The target is the transcriptional regulatory protein DevR (DosR) from Atribacteria.

Target sequence: MVSTTNKTIKVFLVDDNRFFLEGLAYIIATNQQLQVVGTANNGKEALKKIGEANPNVVVTDLVLPDINGIRLAKEILNKKNDVRVIVLSIYKDPEFIKAAKKVGVFAYLYKDESVDQLNRTIIEAYRSLSIQPTKKV

Starting nanobody, numbered sequentially: EVQLVESGGGLVQPGGSLRLSCAASGGTISTGMIGWFRQAPGKEREFVAAIDARYGFTAYADSVKGRFTISADNSKNTAYLQMNSLKPEDTAVYYCAKFRGGEPDDWGQGTLVTVSS

The predicted pose of the binder on its target:
Amino acid sequence: MVSTTNKTIKVFLVDDNRFFLEGLAYIIATNQQLQVVGTANNGKEALKKIGEANPNVVVTDLVLPDINGIRLAKEILNKKNDVRVIVLSIYKDPEFIKAAKKVGVFAYLYKDESVDQLNRTIIEAYRSLSIQPTKKV
Amino acid sequence: EVQLVESGGGLVQPGGSLRLSCAASGGTISTGMIGWFRQAPGKEREFVAAIDARYGFTAYADSVKGRFTISADNSKNTAYLQMNSLKPEDTAVYYCAKFRGGEPDDWGQGTLVTVSS
């Protein structure tokens, strides 16, 4: 398992839009530093699989069929201190951003931007695990 | 079942521009992401750009960033790749694809782009 040079950042993706998620997972995996270690289409599935996959960074949609992504982030962060959560959403309402900051979400990003920005943010989130575990969003 | 047809390839001089089209039928481009890939002679097929037509979420390979622009027109069920500042290294057969099961699929037949003086 040493053939994947620089694939050290384990990423988990959560989004109820299966087709979007499949495309996004492929595209993220083209980055030499990133490895998609799992995906989920709802919060309950995400919590179960994250326990097994042990990702460094979780990227979640805000709106999921069973719980919202900010509540999912709270549950993940309450259980694990070696993970960062990024919210990726179509919603730009300041109250969602404020709520995300309160529970410790690393960043709140938008689906009308670029995957390049998402990848840079994932890498920043990973680096914060060893240098600055509490960073203002 | 989605069928994709690429068009717009041709011969162009270095520094020139081309616009490729990926017309879809049997399904909609707005379901998930659609991508452009290319394969140069003797090389493996490589990712070029992708878009989710609903959100406008885009991705580009480093080699084309700033020169190529992907877009989509949902009313025409068509994705486009605007290629500017073309280089001989961009010579390839260009394919569009939808993503299924985490892999590119529903490949078109390809369109040849040749950048040569």

All structures and outcomes here are computed predictions, with no laboratory measurement behind them.

## Trial 1: G32, D52, G102

Problem: Binder G32 (CDR1) grazes target F19 and F20, D52 (CDR2) contacts F20, and G102 (CDR3) grazes E22 and Y26. What do G32->W, D52->Q and G102->M do?

Solution: Computed binding goes down, so the parent sequence stays. Q52 keeps target F20, but W32 finds no stable partner, M102 only brushes Y26, and binder T31 loses F19. The added bulk seems to buy no useful packing.

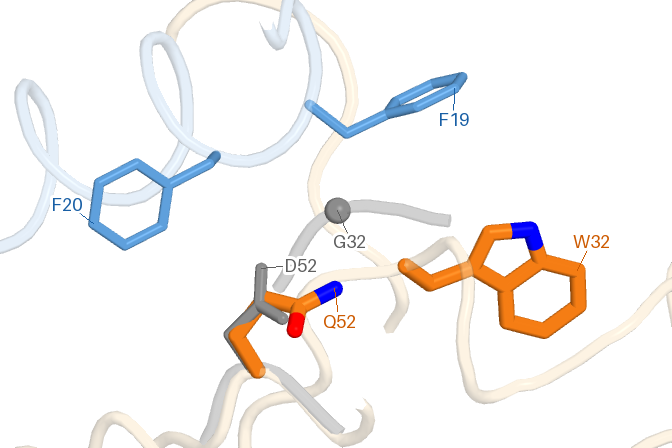
D52->Q and G32->W beside target F19 and F20, with old side chains gray, new ones orange and target residues blue. These views use one predicted model apiece and draw its polar contacts as dashes; the discussion ignores those that don't recur across predictions.

## Trial 2: Y55, P104

Problem: Binder Y55 (CDR2) lies against target F20, I90 and K111, and P104 (CDR3) against helix residue Y26. How do Y55->V and P104->L fare?

Solution: The modelled interface deteriorates sharply, and both are dropped. The new residues keep the same partners, so the contacts explain little. Valine may cover this patch less fully than an aromatic ring.

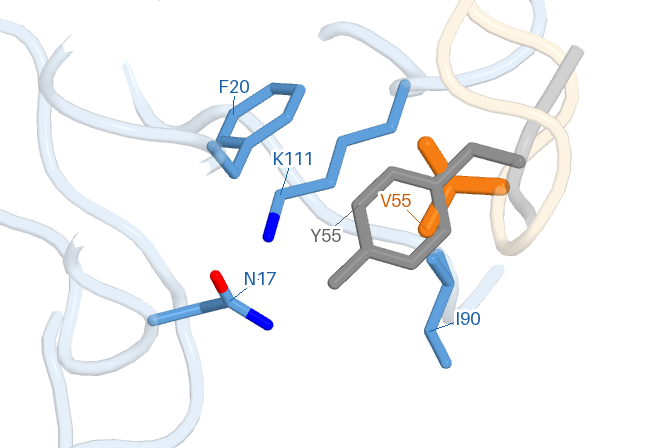
Y55->V with target N17, F20, I90 and K111.

## Trial 3: M33, Y55, R100

Problem: Binder M33 (CDR1) rests on target helix residues G23, L24 and I27, Y55 meets F20, I90 and K111, and R100 (CDR3) skims E22. What follows from M33->L, Y55->F and R100->E?

Solution: The variant falls far behind in the prediction and is discarded. It cannot be placed reliably on the target. E100 might repel target E22, but no mutation is isolated.

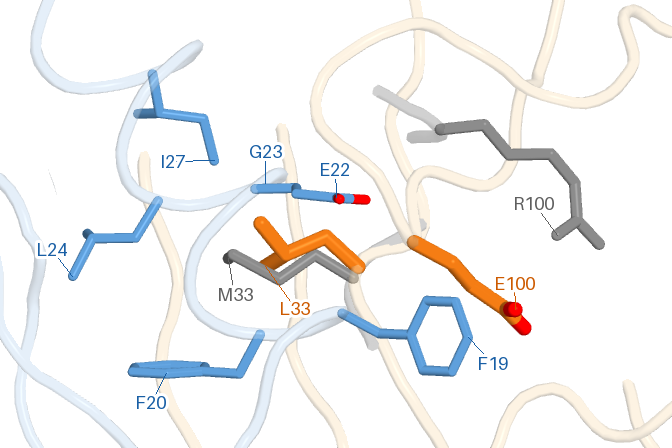
M33->L and R100->E overlaid on the parent's pose, near target E22, G23, L24 and I27.

## Trial 4: A50, F57

Problem: In CDR2, binder A50 touches target I27, while F57 sits among F20, L88, K111, E113 to V115, and L118. What about A50->I and F57->V?

Solution: Computed binding drops steeply, leaving the parent sequence in place. The binding mode becomes uncertain. Valine may be too short for the pocket around 57, or isoleucine may crowd target I27.

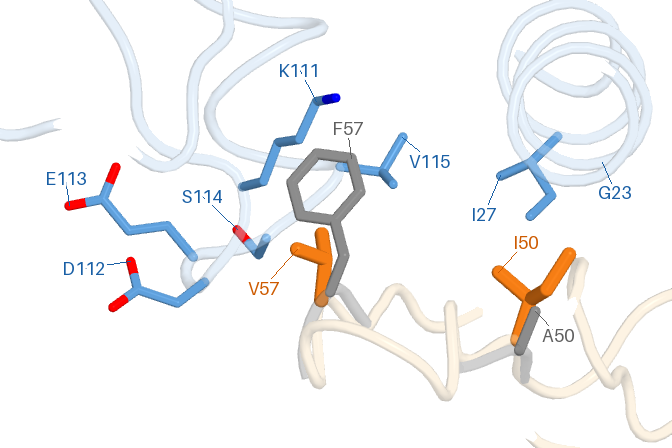
F57->V and A50->I overlaid on the parent's pose, near target I27, K111 and V115.

## Trial 5: Y55, G102

Problem: Binder Y55 covers target F20, I90 and K111, and G102 lies at the edge of E22 and Y26. What happens with Y55->E and G102->A?

Solution: The pair is expected to reduce affinity greatly and is not kept. No dependable pose emerges. Even with target K111 nearby, a carboxylate probably suits the oily F20 and I90 poorly.

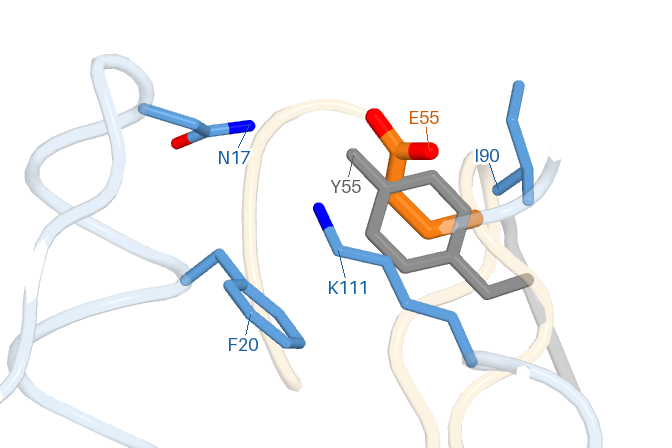
Y55->E beside target F20, I90 and K111.

## Trial 6: T31, Y55

Problem: Binder T31 (CDR1) contacts target F19, and Y55 contacts F20, I90 and K111. How does the design respond to T31->N and Y55->F?

Solution: Computed binding goes up, and this becomes the parent sequence. N31 retains target F19, while F55 keeps I90 and K111 but loses F20. The contacts do not account for the gain, and neither mutation can take sole credit.

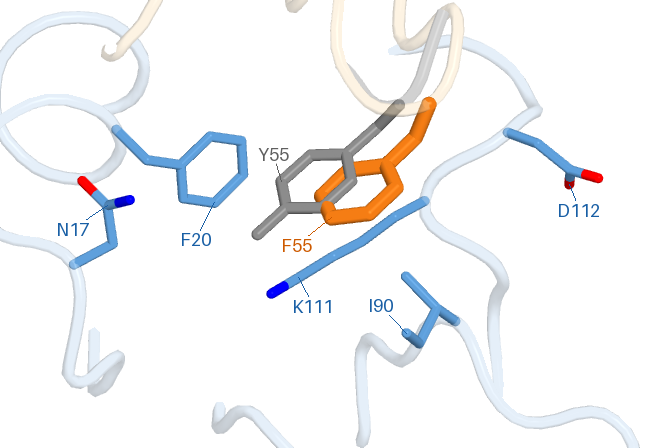
Y55->F with target N17, F20, I90 and K111.

## Trial 7: M33, F57

Problem: Binder M33 now meets target F20, G23, L24 and I27. F57 occupies its pocket and makes a backbone hydrogen bond with target K111. What do M33->W and F57->L bring?

Solution: The prediction is about level, so the parent sequence stands. W33 keeps methionine's partners and adds a hydrogen bond to the backbone of target F20. L57 holds the K111 bond but loses L88, and binder F47 and A50 lose I27. Gains and losses may cancel.

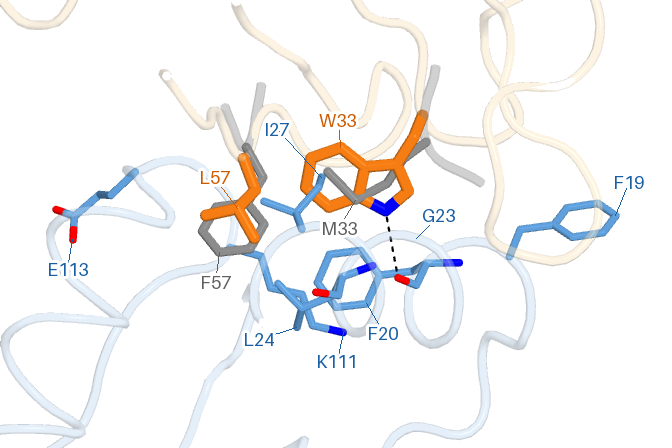
F57->L and M33->W among target F20, G23, L24, I27 and K111.

## Trial 8: F55, P104

Problem: Binder F55 leans on target I90 and K111, and P104 on Y26. Where do F55->P and P104->G lead?

Solution: The variant comes out far behind in the prediction and is set aside. The nanobody docks differently, with P55 against target D116 and G104 lacking a steady partner. Both mutations remove packing surface and alter loop flexibility, which may undo the original fit.

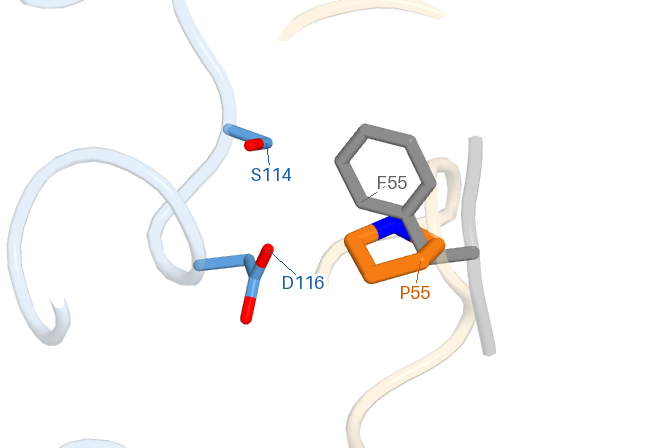
F55->P near target S114 and D116, with the parent laid onto the variant's pose.

## Trial 9: D52, F99, G101

Problem: Binder D52 touches target F20. In CDR3, F99 lies on target G23 and Y26, and the G101 backbone hydrogen-bonds to E22. What comes of D52->R, F99->L and G101->N?

Solution: Computed binding falls heavily, and the parent sequence remains. The binder relocates: R52 forms a salt bridge with target E124, L99 meets I131, and N101 bonds to R127. The move suggests that the trio fits the original site poorly.

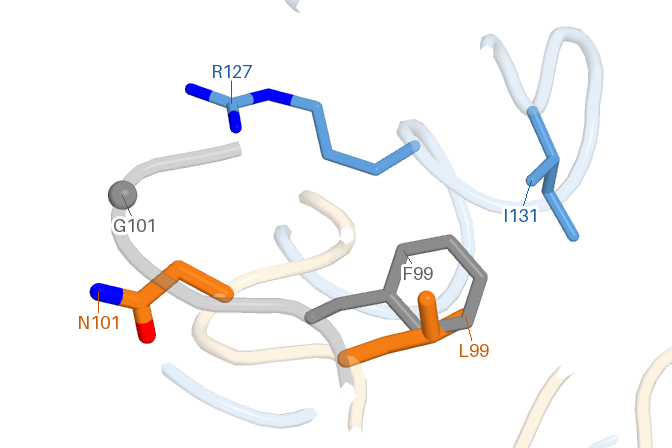
F99->L and G101->N near target R127 and I131, with the parent laid onto the variant's pose.

## Trial 10: N31, G32, A59

Problem: Binder N31 contacts target F19, G32 brushes F19 and F20, and A59 (CDR2) sits against I27 and V115. How do N31->R, G32->A and A59->D perform?

Solution: The modelled interface deteriorates badly, so none is retained. The pose is unresolved. One possible cause is D59, which would put a charge against hydrophobic target residues and near the acidic D116.

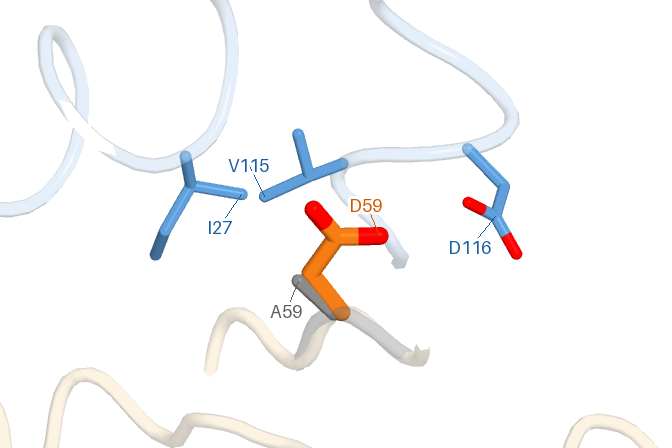
A59->D overlaid on the parent's pose, beside target I27, V115 and D116.

## Trial 11: F55, G56, E103

Problem: Binder F55 touches target I90 and K111, G56 (CDR2) skims the K111 to E113 loop, and E103 (CDR3) skims Y26. What is the effect of F55->W, G56->D and E103->D?

Solution: These are expected to reduce affinity substantially and are dropped. No trustworthy placement results. D56 could repel target D112 and E113, or tryptophan could be too large at 55.

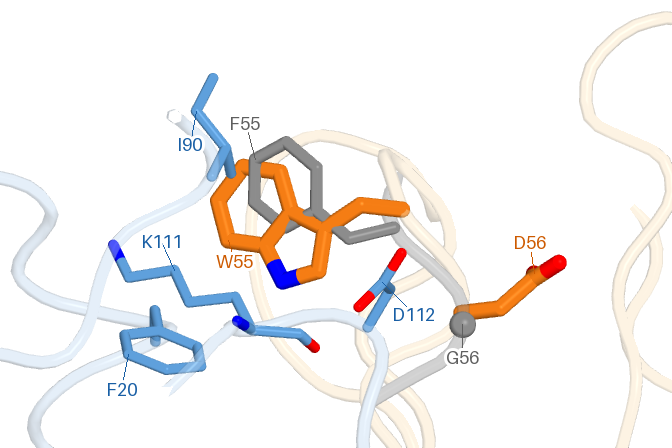
F55->W and G56->D with target F20, I90, K111 and D112.

## Trial 12: D52, F57

Problem: Binder D52 adjoins target F20, while F57 contacts F20, L88, K111 and E113 to V115. What do D52->F and F57->L change?

Solution: Computed binding goes down, and the parent sequence is kept. F52 still meets target F20, but L57 loses L88 and E113. Binder N31 also loses F19, and M33 loses F20 and L24, suggesting that CDR1 sits less snugly in this combination.

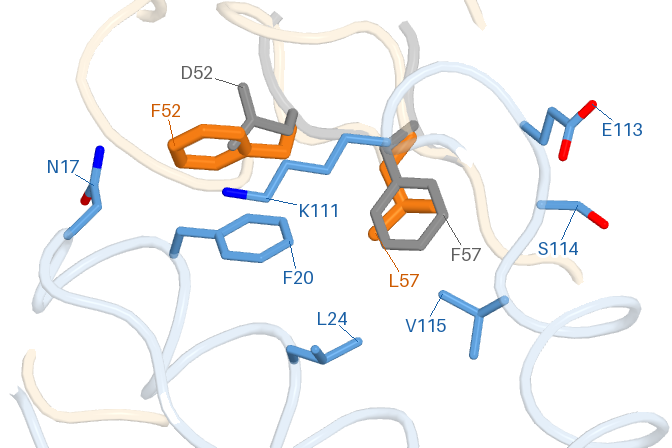
F57->L and D52->F near target F20, L24, K111 and V115.

## Trial 13: M33, F55, F57

Problem: Binder M33 lies along the target helix from F20 to I27, F55 against I90 and K111, and F57 between F20 and the K111 to V115 stretch. What if M33->W, F55->Y and F57->L come together?

Solution: The modelled interface improves, giving a new parent sequence. W33 again bonds to the backbone of target F20, L57 keeps its K111 bond, and Y55 hydrogen-bonds to N17. Binder T58 and G102 gain bonds to target E113 and E22, respectively.

Only Y55 separates this variant from trial 7. Alongside W33 and L57, its hydroxyl therefore appears to make the difference, probably by reaching target N17.

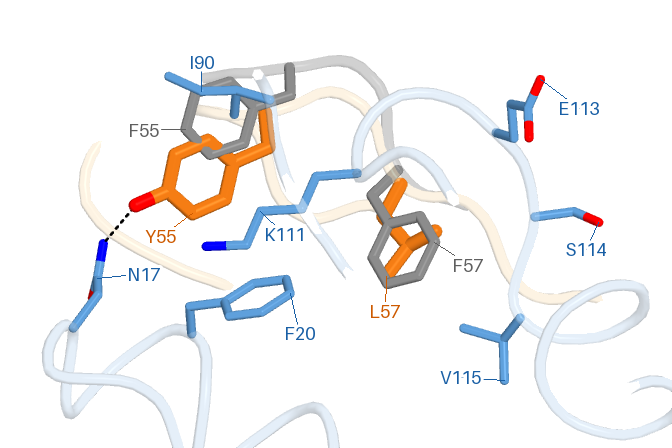
F57->L and F55->Y with target N17, F20, I90, K111 and V115.

## Trial 14: Y55, G56

Problem: Binder Y55 bonds to target N17 and contacts F20, I90 and K111, while G56 grazes K111 to E113. How do Y55->M and G56->I compare?

Solution: They come out far behind in the prediction and are discarded. M55 loses target N17 and I90, and I56 adds no firm contact. Losing the ring and hydroxyl probably hurts, and isoleucine may strain a turn suited to glycine.

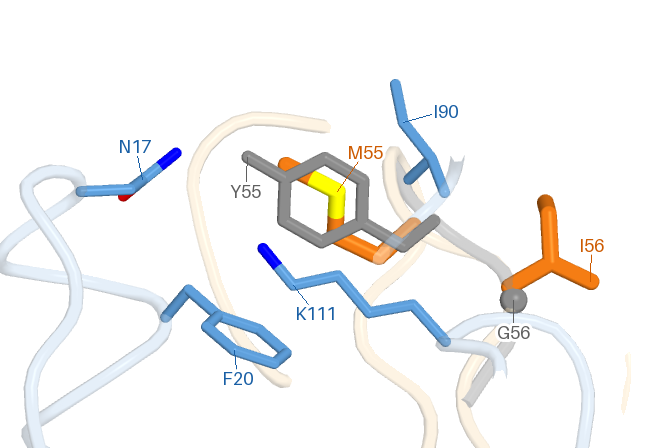
Y55->M and G56->I beside target N17, F20, I90 and K111.

## Trial 15: R54, G102

Problem: Binder R54 (CDR2) lightly touches target N17, and the G102 backbone bonds to E22. What results from R54->S and G102->S?

Solution: Computed binding declines, so the parent sequence carries on. S54 has no lasting contact, and S102 loses the bond to target E22. Glycine may permit the backbone shape that this bond needs.

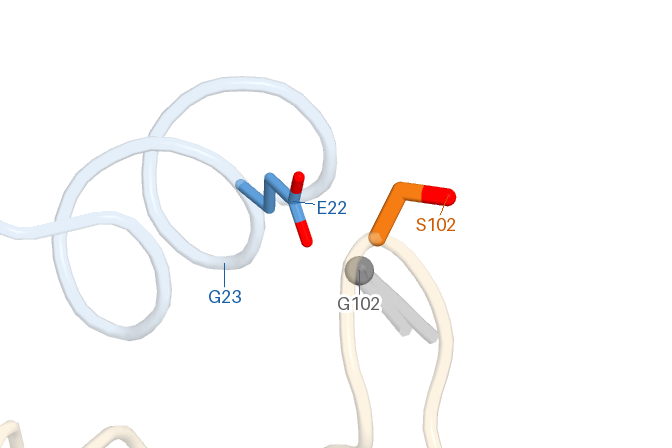
G102->S near target E22 and G23.

## Trial 16: D52, P104

Problem: Binder D52 contacts target F20, and P104 contacts Y26. What do D52->F and P104->W do here?

Solution: The pair is expected to enhance affinity and joins the parent sequence. F52 spans target F19 and F20, while W104 rests on Y26. Binder N31 gains a hydrogen bond to target N17, and F99 adds E22 and G23.

Aromatic rings plausibly suit these aromatic partners. However, F52 was also in the losing trial 12, so the gain may depend on its neighbours or come from W104.

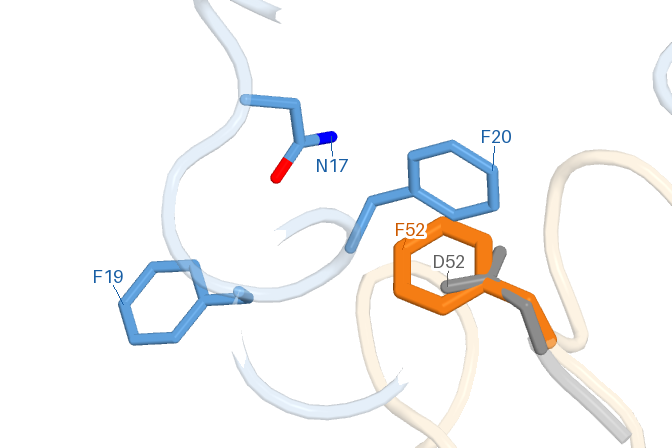
D52->F with target N17, F19 and F20.

## Trial 17: F52, T58, F99

Problem: Binder F52 meets target F19 and F20, and F99 meets E22, G23 and Y26. T58 (CDR2) pairs its backbone with target E113 and V115, and its side chain also bonds to E113. How do F52->Y, T58->D and F99->M fare?

Solution: The modelled interface deteriorates, and none is adopted. Y52 gains a bond to target N17 while binder N31 loses its own, apparently just a trade. D58 keeps only the backbone bonds, and M99 loses target E22. These losses may explain the decline.

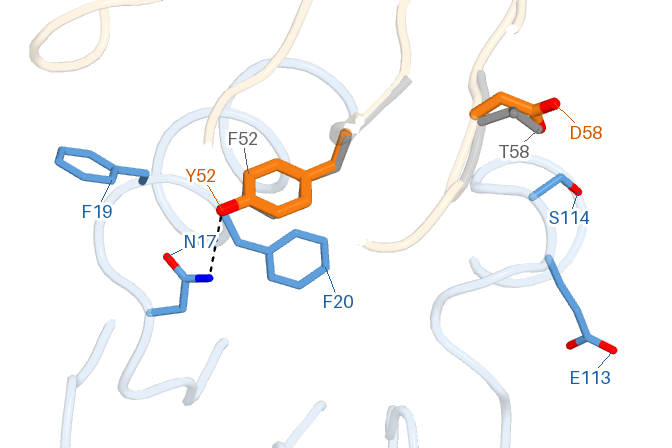
T58->D and F52->Y near target N17, F19, F20 and E113.

## Trial 18: N31, A59

Problem: Binder N31 bonds to target N17 and touches F19, while A59 touches V115. What follows N31->W and A59->P?

Solution: Computed binding goes down sharply, and the parent sequence stays. W31 loses the bond to target N17 and only grazes F19. P59 adds I27, but binder T58 loses its side-chain bond to E113, perhaps because proline distorts the adjoining backbone.

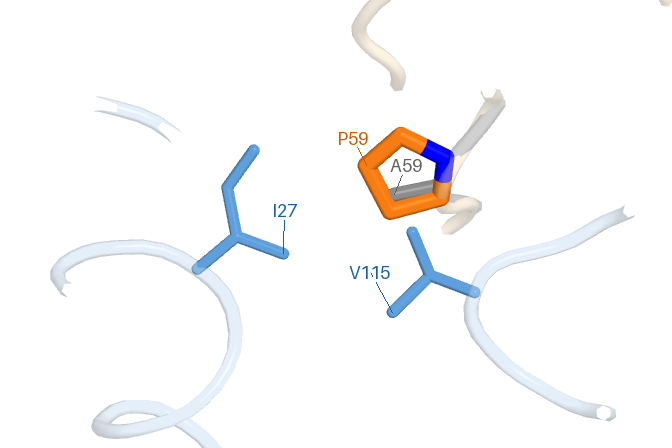
A59->P beside target I27 and V115.

## What this target wants

The best design comes from trial 16 and carries T31->N, M33->W, D52->F, F57->L and P104->W. It is far ahead of the start in predicted binding, with a confidently modelled interface.

Final sequence: EVQLVESGGGLVQPGGSLRLSCAASGGTISNGWIGWFRQAPGKEREFVAAIFARYGLTAYADSVKGRFTISADNSKNTAYLQMNSLKPEDTAVYYCAKFRGGEWDDWGQGTLVTVSS

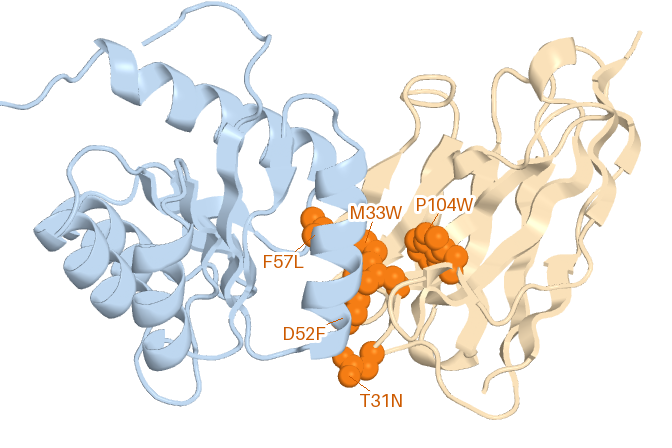
The final complex, with the target pale blue, the binder pale orange and side chains that differ from the start as orange spheres.

The predictions favor aromatic cover for the target helix from F19 to I27: binder W33 along its face, F52 at F19 and F20, and F99 and W104 at Y26. These work as a set, and their separate contributions are untested. Target N17 is served by hydrogen bonds from binder N31 and Y55, whose ring also covers F20, I90 and K111.

Along target K111 to D116, the predictions favor a sizeable hydrophobic residue at binder 57, threonine at 58 for its hydrogen bonds, a small alanine at 59, and framework K65 for a salt bridge with D116.

They disfavor variants with a non-aromatic residue at binder 55, valine at 57, arginine or tryptophan at 31, an acid at 56, 58 or 59, or a replacement for glycine at 32, 56, 101 or 102. Each was tried alongside other mutations, so these warnings are provisional.